# Side-chain edits in a minibinder against an antibiotic biosynthesis monooxygenase

A histidine projecting from a surface helix marks the binding site on the target, an antibiotic biosynthesis monooxygenase from Betaproteobacteria. All structures and binding effects described here are computed and would need confirming by experiment.

Target sequence: MTLIVVATIDAQAQHIDAVRAALEAVVPPSRTESGCLRYELHLDNKIPTRFIMLEEWTDNAALTAHYATPHFHALVAATEGKVVKIDVAELSKLK

Starting binder, 90 residues: SLEKQLEIVEKVAKELSDPDWKIVPFEFPGKIYFKFYYKGEPRIAAELPSDDMSEEEIREFLEKKLEYYKKIIEENPDLGFAGIALKILR

Computed backbone of the complex, before any changes:
């Protein structure tokens, strides 16, 4: 069964462009990971500071490997001090 | 220049590292980052804030980051990179 991840990233108002750039930069290399089935960046239509990453991974080991990549490490580094809140939900698809 | 910055960051990171706390620079398109290892395991990373920093500015930046991260990592010895990241980003 695949693992779904929904990450909500609320940027600080003065850092929207920097947070968006970091999130955009992580997408192509994440999609090259063998265990990555979905990696899609979204902007909330009503909350201009809110981004959502929708991810799907083959299993938990694939997600663990993602967290060990240099592109994930760079994303964390680039967003430090620039976000209000991050929420990460790890989900199983029911239907 | 990026090449000149790379030489400086490698020097300073090596000087500030010890057997328990290693700082290792790395690149990700057009930017320099630092991975902080505690006892051989990567626990967090930081971004070099600009491409025109002096050696002393880089040293000061890394010293402050190391002090900050040591506190968090030592308080959370069972958290890996992602867990430490959530502590910092929240």
């Amino acid at each position: 069964m695949t693992l779904i991840v929904v990450a909500t990233i609320d940027a600080q108002a003065q850092h929207i462009d920097a947070v968006r750039a970091a999130l955009e930069a992580v997408v192509p290399p994440s999609r090259t990971e063998s265990g990555c089935l979905r990696y899609e960046l979204h902007l909330d239509n009503k909350i201009p500071t809110r981004f959502i990453m929708l991810e799907e991974w083959t299993d938990n080991a694939a997600l663990t490997a993602h967290y060990a990549t240099p592109h994930f490490h760079a994303l964390v580094a680039a967003t430090e001090g620039k976000v209000v809140k991050i929420d990460v939900a790890e989900l199983s698809k029911l239907k | 220049s990026l090449e000149k910055q790379l030489e400086i960051v490698e020097k300073v990171a090596k000087e500030l590292s010890d057997p328990d706390w290693k700082i290792v620079p790395f690149e990700f398109p057009g930017k320099i980052y630092f991975k902080f290892y505690y006892k051989g395991e990567p626990r967090i990373a930081a971004e070099l804030p600009s491409d025109d920093m002096s050696e002393e500015e880089i040293r000061e930046f890394l010293e402050k980051k190391l002090e900050y991260y040591k506190k968090i990592i030592e308080e959370n010895p069972d958290l890996g990179f992602a867990g430490i990241a959530l502590k910092i980003l929240r």

That histidine, H73, is surrounded by binder residues F26, K35, A45 and F81. The binder's sheet covers target A74, A77 and A78, while its third helix runs from target Y67 past V76 to I86. Binder K65 and Y69 make polar contacts with target E80. Each variant is built on, and compared with, the best design so far, called the template.

1. The edit is A to Y at position 46, in the binder's third strand, where alanine only grazes target A77. Predicted affinity decreases sharply. The tyrosine reaches target E80, but that residue loses its salt bridge to binder K65, and binder E47 leaves target A77 and A78. The ring probably crowds its neighbours out of position.

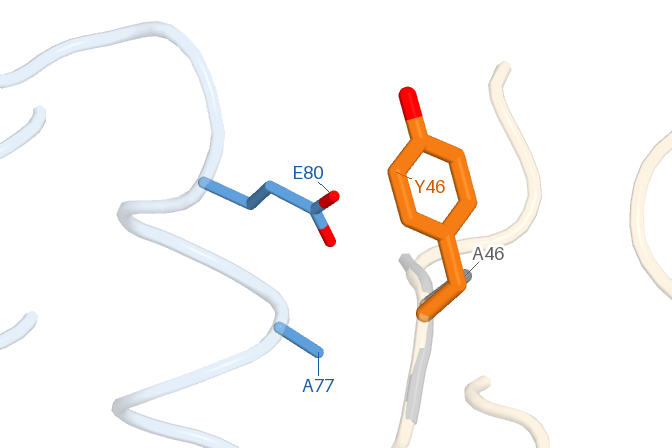
A to Y at position 46 beside target A77 and E80, with the old side chain gray, the new one orange and target residues blue. Dashes in these pictures mark polar contacts in a single prediction; the text follows the consensus of the predictions, so the two can differ.

2. Binder Y33, in the second strand, rests against target A74 and A77. With Y to F at position 33, predicted binding is essentially unchanged, and the template stays. Phenylalanine covers the same alanines, suggesting that the hydroxyl adds little.

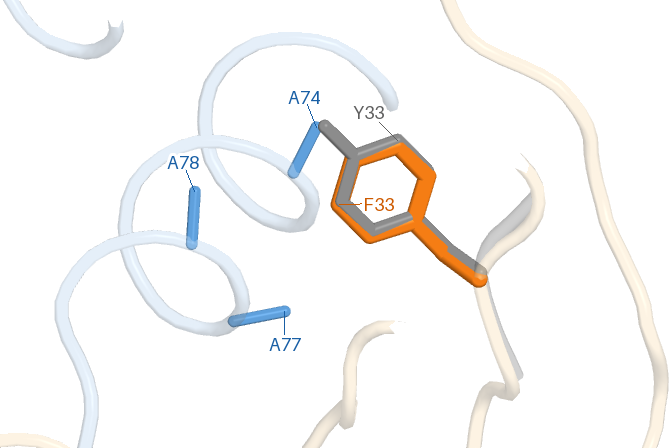
Y to F at position 33, with target A74, A77 and A78.

3. R to N at position 90 replaces the binder's terminal arginine, which brushes target K85 and I86. The edit is expected to help, and this variant becomes the template. Asparagine lies against I86 and hydrogen-bonds to its backbone. A short amide seems better matched to this target strand than a long, flexible cation near K85.

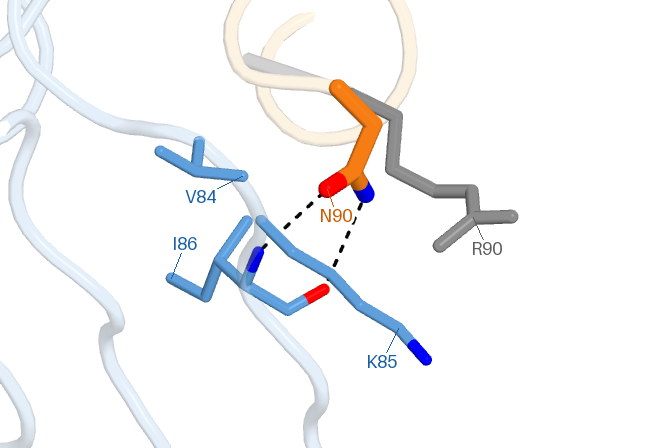
R to N at position 90, with target V84, K85 and I86.

4. In the third strand, E to D at position 47 shortens a side chain that lies across target A77 and A78. Predicted binding is reduced, so glutamate stays. Aspartate reaches only A77, and binder F28 loses contact with target A25. The shorter chain may hold its charge uncomfortably close to a nonpolar surface.

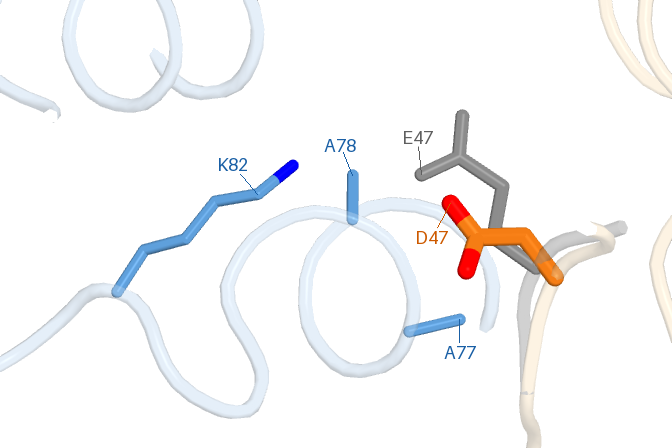
E to D at position 47, with target A77, A78 and K82.

5. E to A at position 47 trims the same glutamate, over target A77 and A78, to a methyl group. Predicted affinity holds about level, and the edit is not adopted. Alanine touches only A77, and binder L89 parts from target V83. Since alanine also gives up A78, aspartate's penalty more likely reflects the placement of its charge than that missing contact.

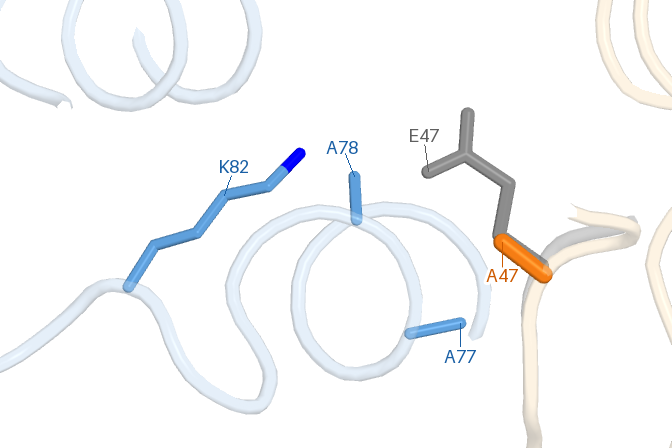
E to A at position 47, with target A77, A78 and K82.

6. Y to E at position 33 puts an acid in place of the ring covering target A74 and A77. This is predicted to destabilize the complex greatly. Glutamate merely skims target H73, A74 and A77, while binder F26 comes away from target P70, H73 and A74. Alanines offer a carboxylate no polar partner, and the ring may also support the adjacent strand's fit.

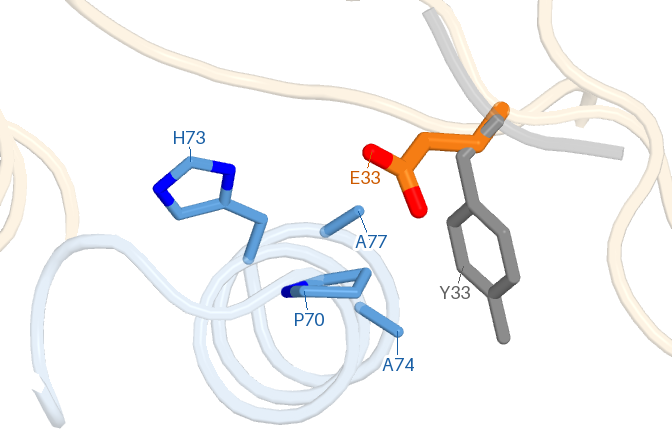
Y to E at position 33, with target P70, H73, A74 and A77.

7. Binder L89, in the third helix, nestles among target T79, E80, V83 and I86. L to E at position 89 is expected to hurt severely. Glutamate finds no lasting contact, and across the interface binder F26 loses target P70 while binder F28 loses target A25 and P29. A negative charge probably suits neither the hydrophobic patch nor nearby E80, shifting the whole binder.

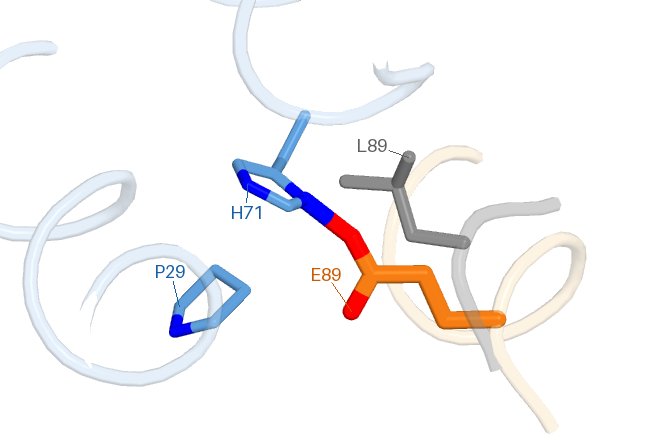
L to E at position 89, with the old binder superimposed on the new pose and target P29 and H71 drawn.

8. A to M at position 46 places a flexible, nonpolar chain where alanine lightly meets target A77. The variant is far inferior by the score. Methionine makes only glancing contact with target A77 and E80, and binder F28 separates from target A25 and P29. Together with the tyrosine result, this suggests there is little room here.

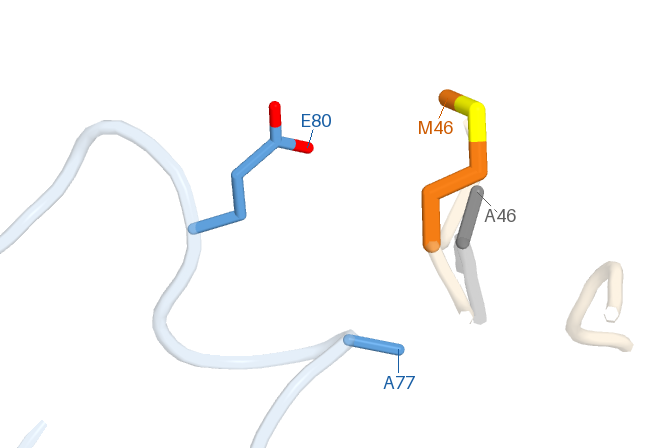
A to M at position 46, with target A77 and E80.

9. K to D at position 35 reverses the charge of a second-strand residue that touches and hydrogen-bonds to target H73. Predicted affinity increases, and D35 joins N90 in the template. Aspartate keeps both interactions, and binder P42 now also meets H73. A carboxylate may be the better partner for an imidazole, which can donate a hydrogen bond and carry positive charge.

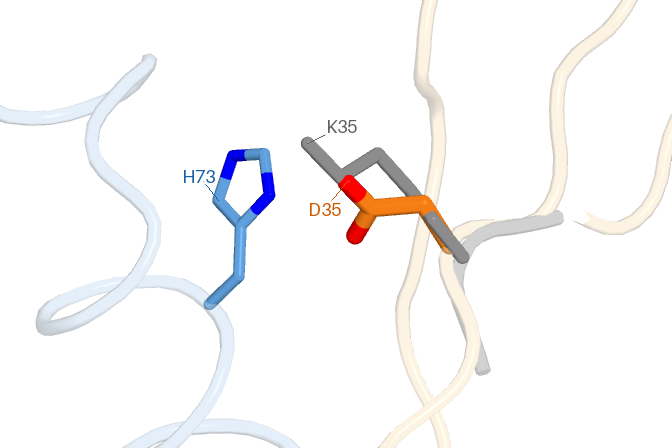
K to D at position 35, with target H73.

10. D to S at position 51 alters a binder loop residue that has no consistent contact with the target. Predicted binding is about the same, and aspartate is retained. Serine is likewise unengaged, which probably explains the indifference.

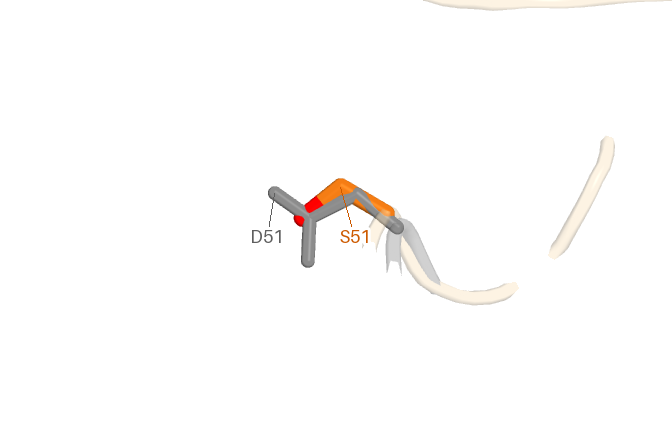
D to S at position 51, with no target residue near enough to draw.

11. L to A at position 89 shrinks the leucine seated against target T79, E80, V83 and I86. The variant is comparable by the score, and the template keeps leucine. Alanine holds only I86, while binder L86 gains contact with target V88, perhaps compensating. The earlier glutamate penalty therefore appears to come from charge more than from losing leucine's bulk.

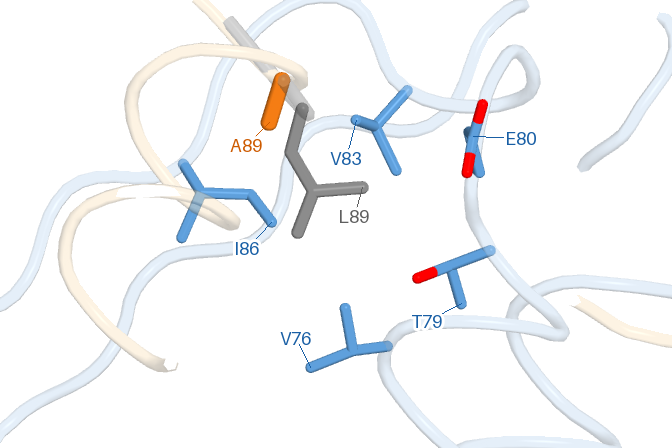
L to A at position 89, with target V76, T79, E80, V83 and I86.

12. Binder L86, in the third helix, leans on target I86. L to K at position 86 leaves predicted affinity much as it was and is not carried forward. Lysine makes no persistent contact, so the leucine's contribution seems minor, and the new charge can presumably stay in solvent.

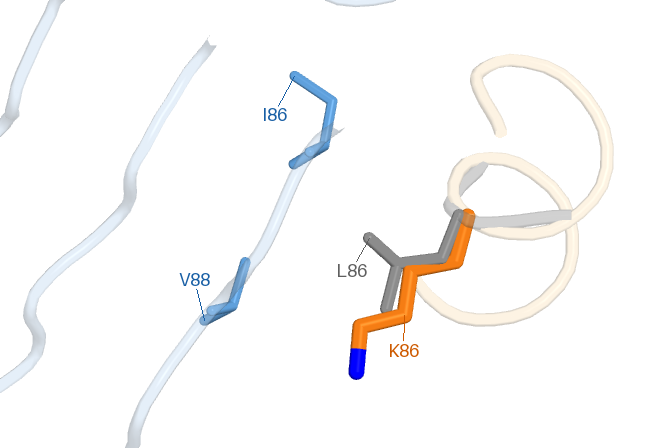
L to K at position 86, with target I86 and V88.

13. P to R at position 42 replaces the third-strand proline that abuts target H73. The edit is predicted to destabilize the complex and is dropped. Arginine still touches H73, so the contacts do not explain the result. Lost backbone rigidity or a positive charge beside the histidine could be responsible.

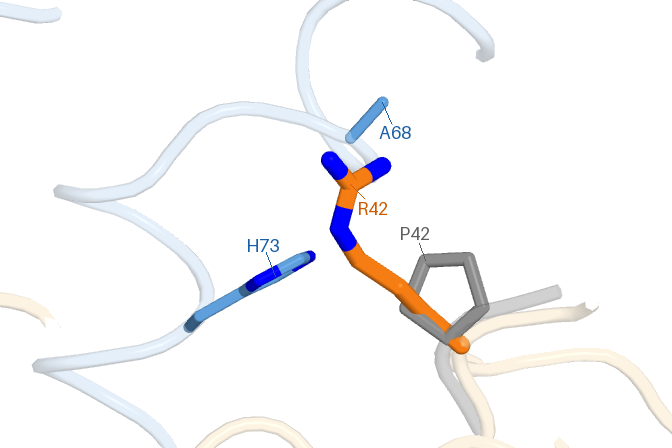
P to R at position 42, with target A68 and H73.

14. Y to F at position 33 recurs, now with D35 and N90 present and tyrosine still over target A74 and A77. No appreciable change in binding is predicted, and tyrosine remains. Phenylalanine preserves those contacts, again pointing to the ring as the useful part.

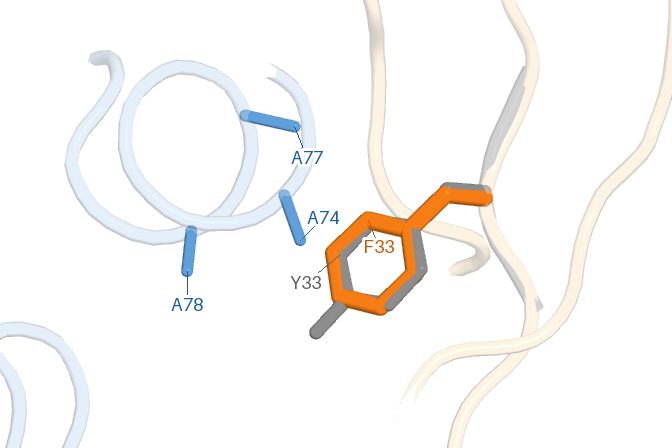
Y to F at position 33, beside target A74, A77 and A78.

15. L to F at position 2 enlarges a first-helix residue that does not engage the target. It is expected neither to help nor to hurt, and the template stands. Phenylalanine also stays clear, apparently too distant to matter.

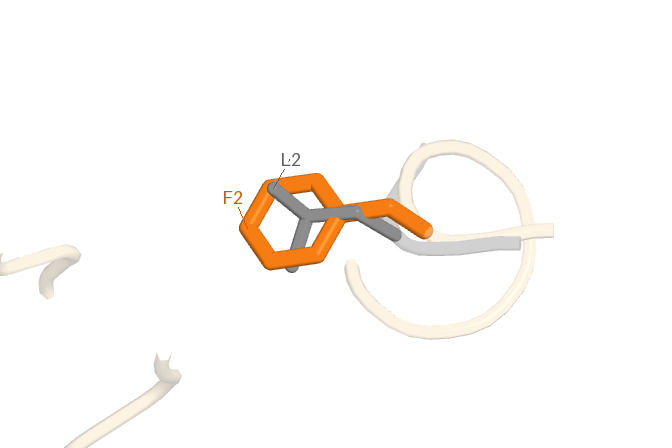
L to F at position 2, with no target residue within drawing range.

16. E to A at position 47 is repeated on the template containing D35, where glutamate spans target A77 and A78. Predicted binding is effectively unchanged, and glutamate is kept. Alanine again retains just A77, supporting the view that the long acidic chain is dispensable.

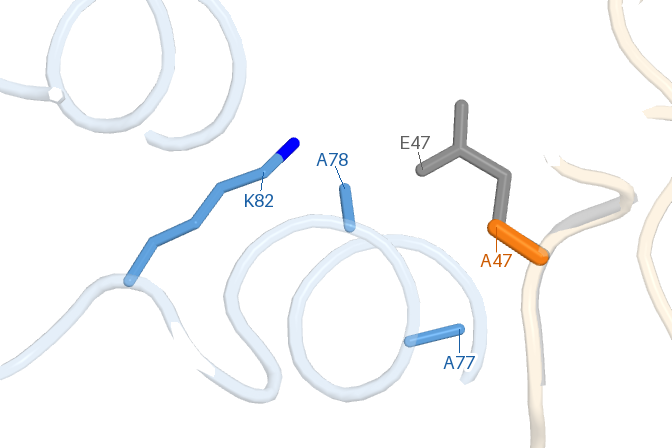
E to A at position 47, beside target A77, A78 and K82.

The best design overall combines R to N at position 90 with K to D at position 35. It is far superior to the starting binder by the score, and its interface is modelled with confidence.

Final binder: SLEKQLEIVEKVAKELSDPDWKIVPFEFPGKIYFDFYYKGEPRIAAELPSDDMSEEEIREFLEKKLEYYKKIIEENPDLGFAGIALKILN

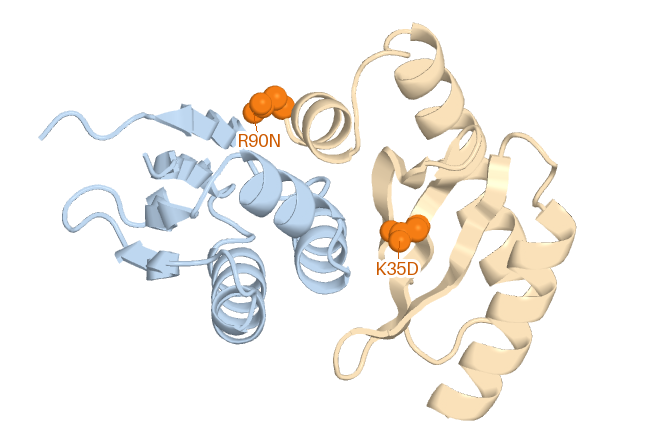
The final complex, with the target pale blue, the binder pale orange and the edited side chains D35 and N90 as orange spheres.

The predictions favor a largely nonpolar binder face with a few well-placed polar groups. Position 33 calls for an aromatic ring, Y or F, over target A74 and A77. Around target H73, aspartate is preferred to lysine at binder position 35, and proline to arginine at 42. At position 90, asparagine supplies a hydrogen bond to the backbone of target I86. Binder F26, F28 and F81 provide further aromatic packing, and K65 and Y69 hold target E80, although none of these is tested by an edit.

Position 46 is best kept small, position 47 accepts glutamate or alanine, and position 89 accepts nonpolar leucine or alanine. Positions 2, 51 and 86 tolerate the edits tried. The predictions argue against bulk at 46, arginine at 42, and acids pressed against the target's nonpolar patches, namely glutamate at 33 or 89 and aspartate at 47.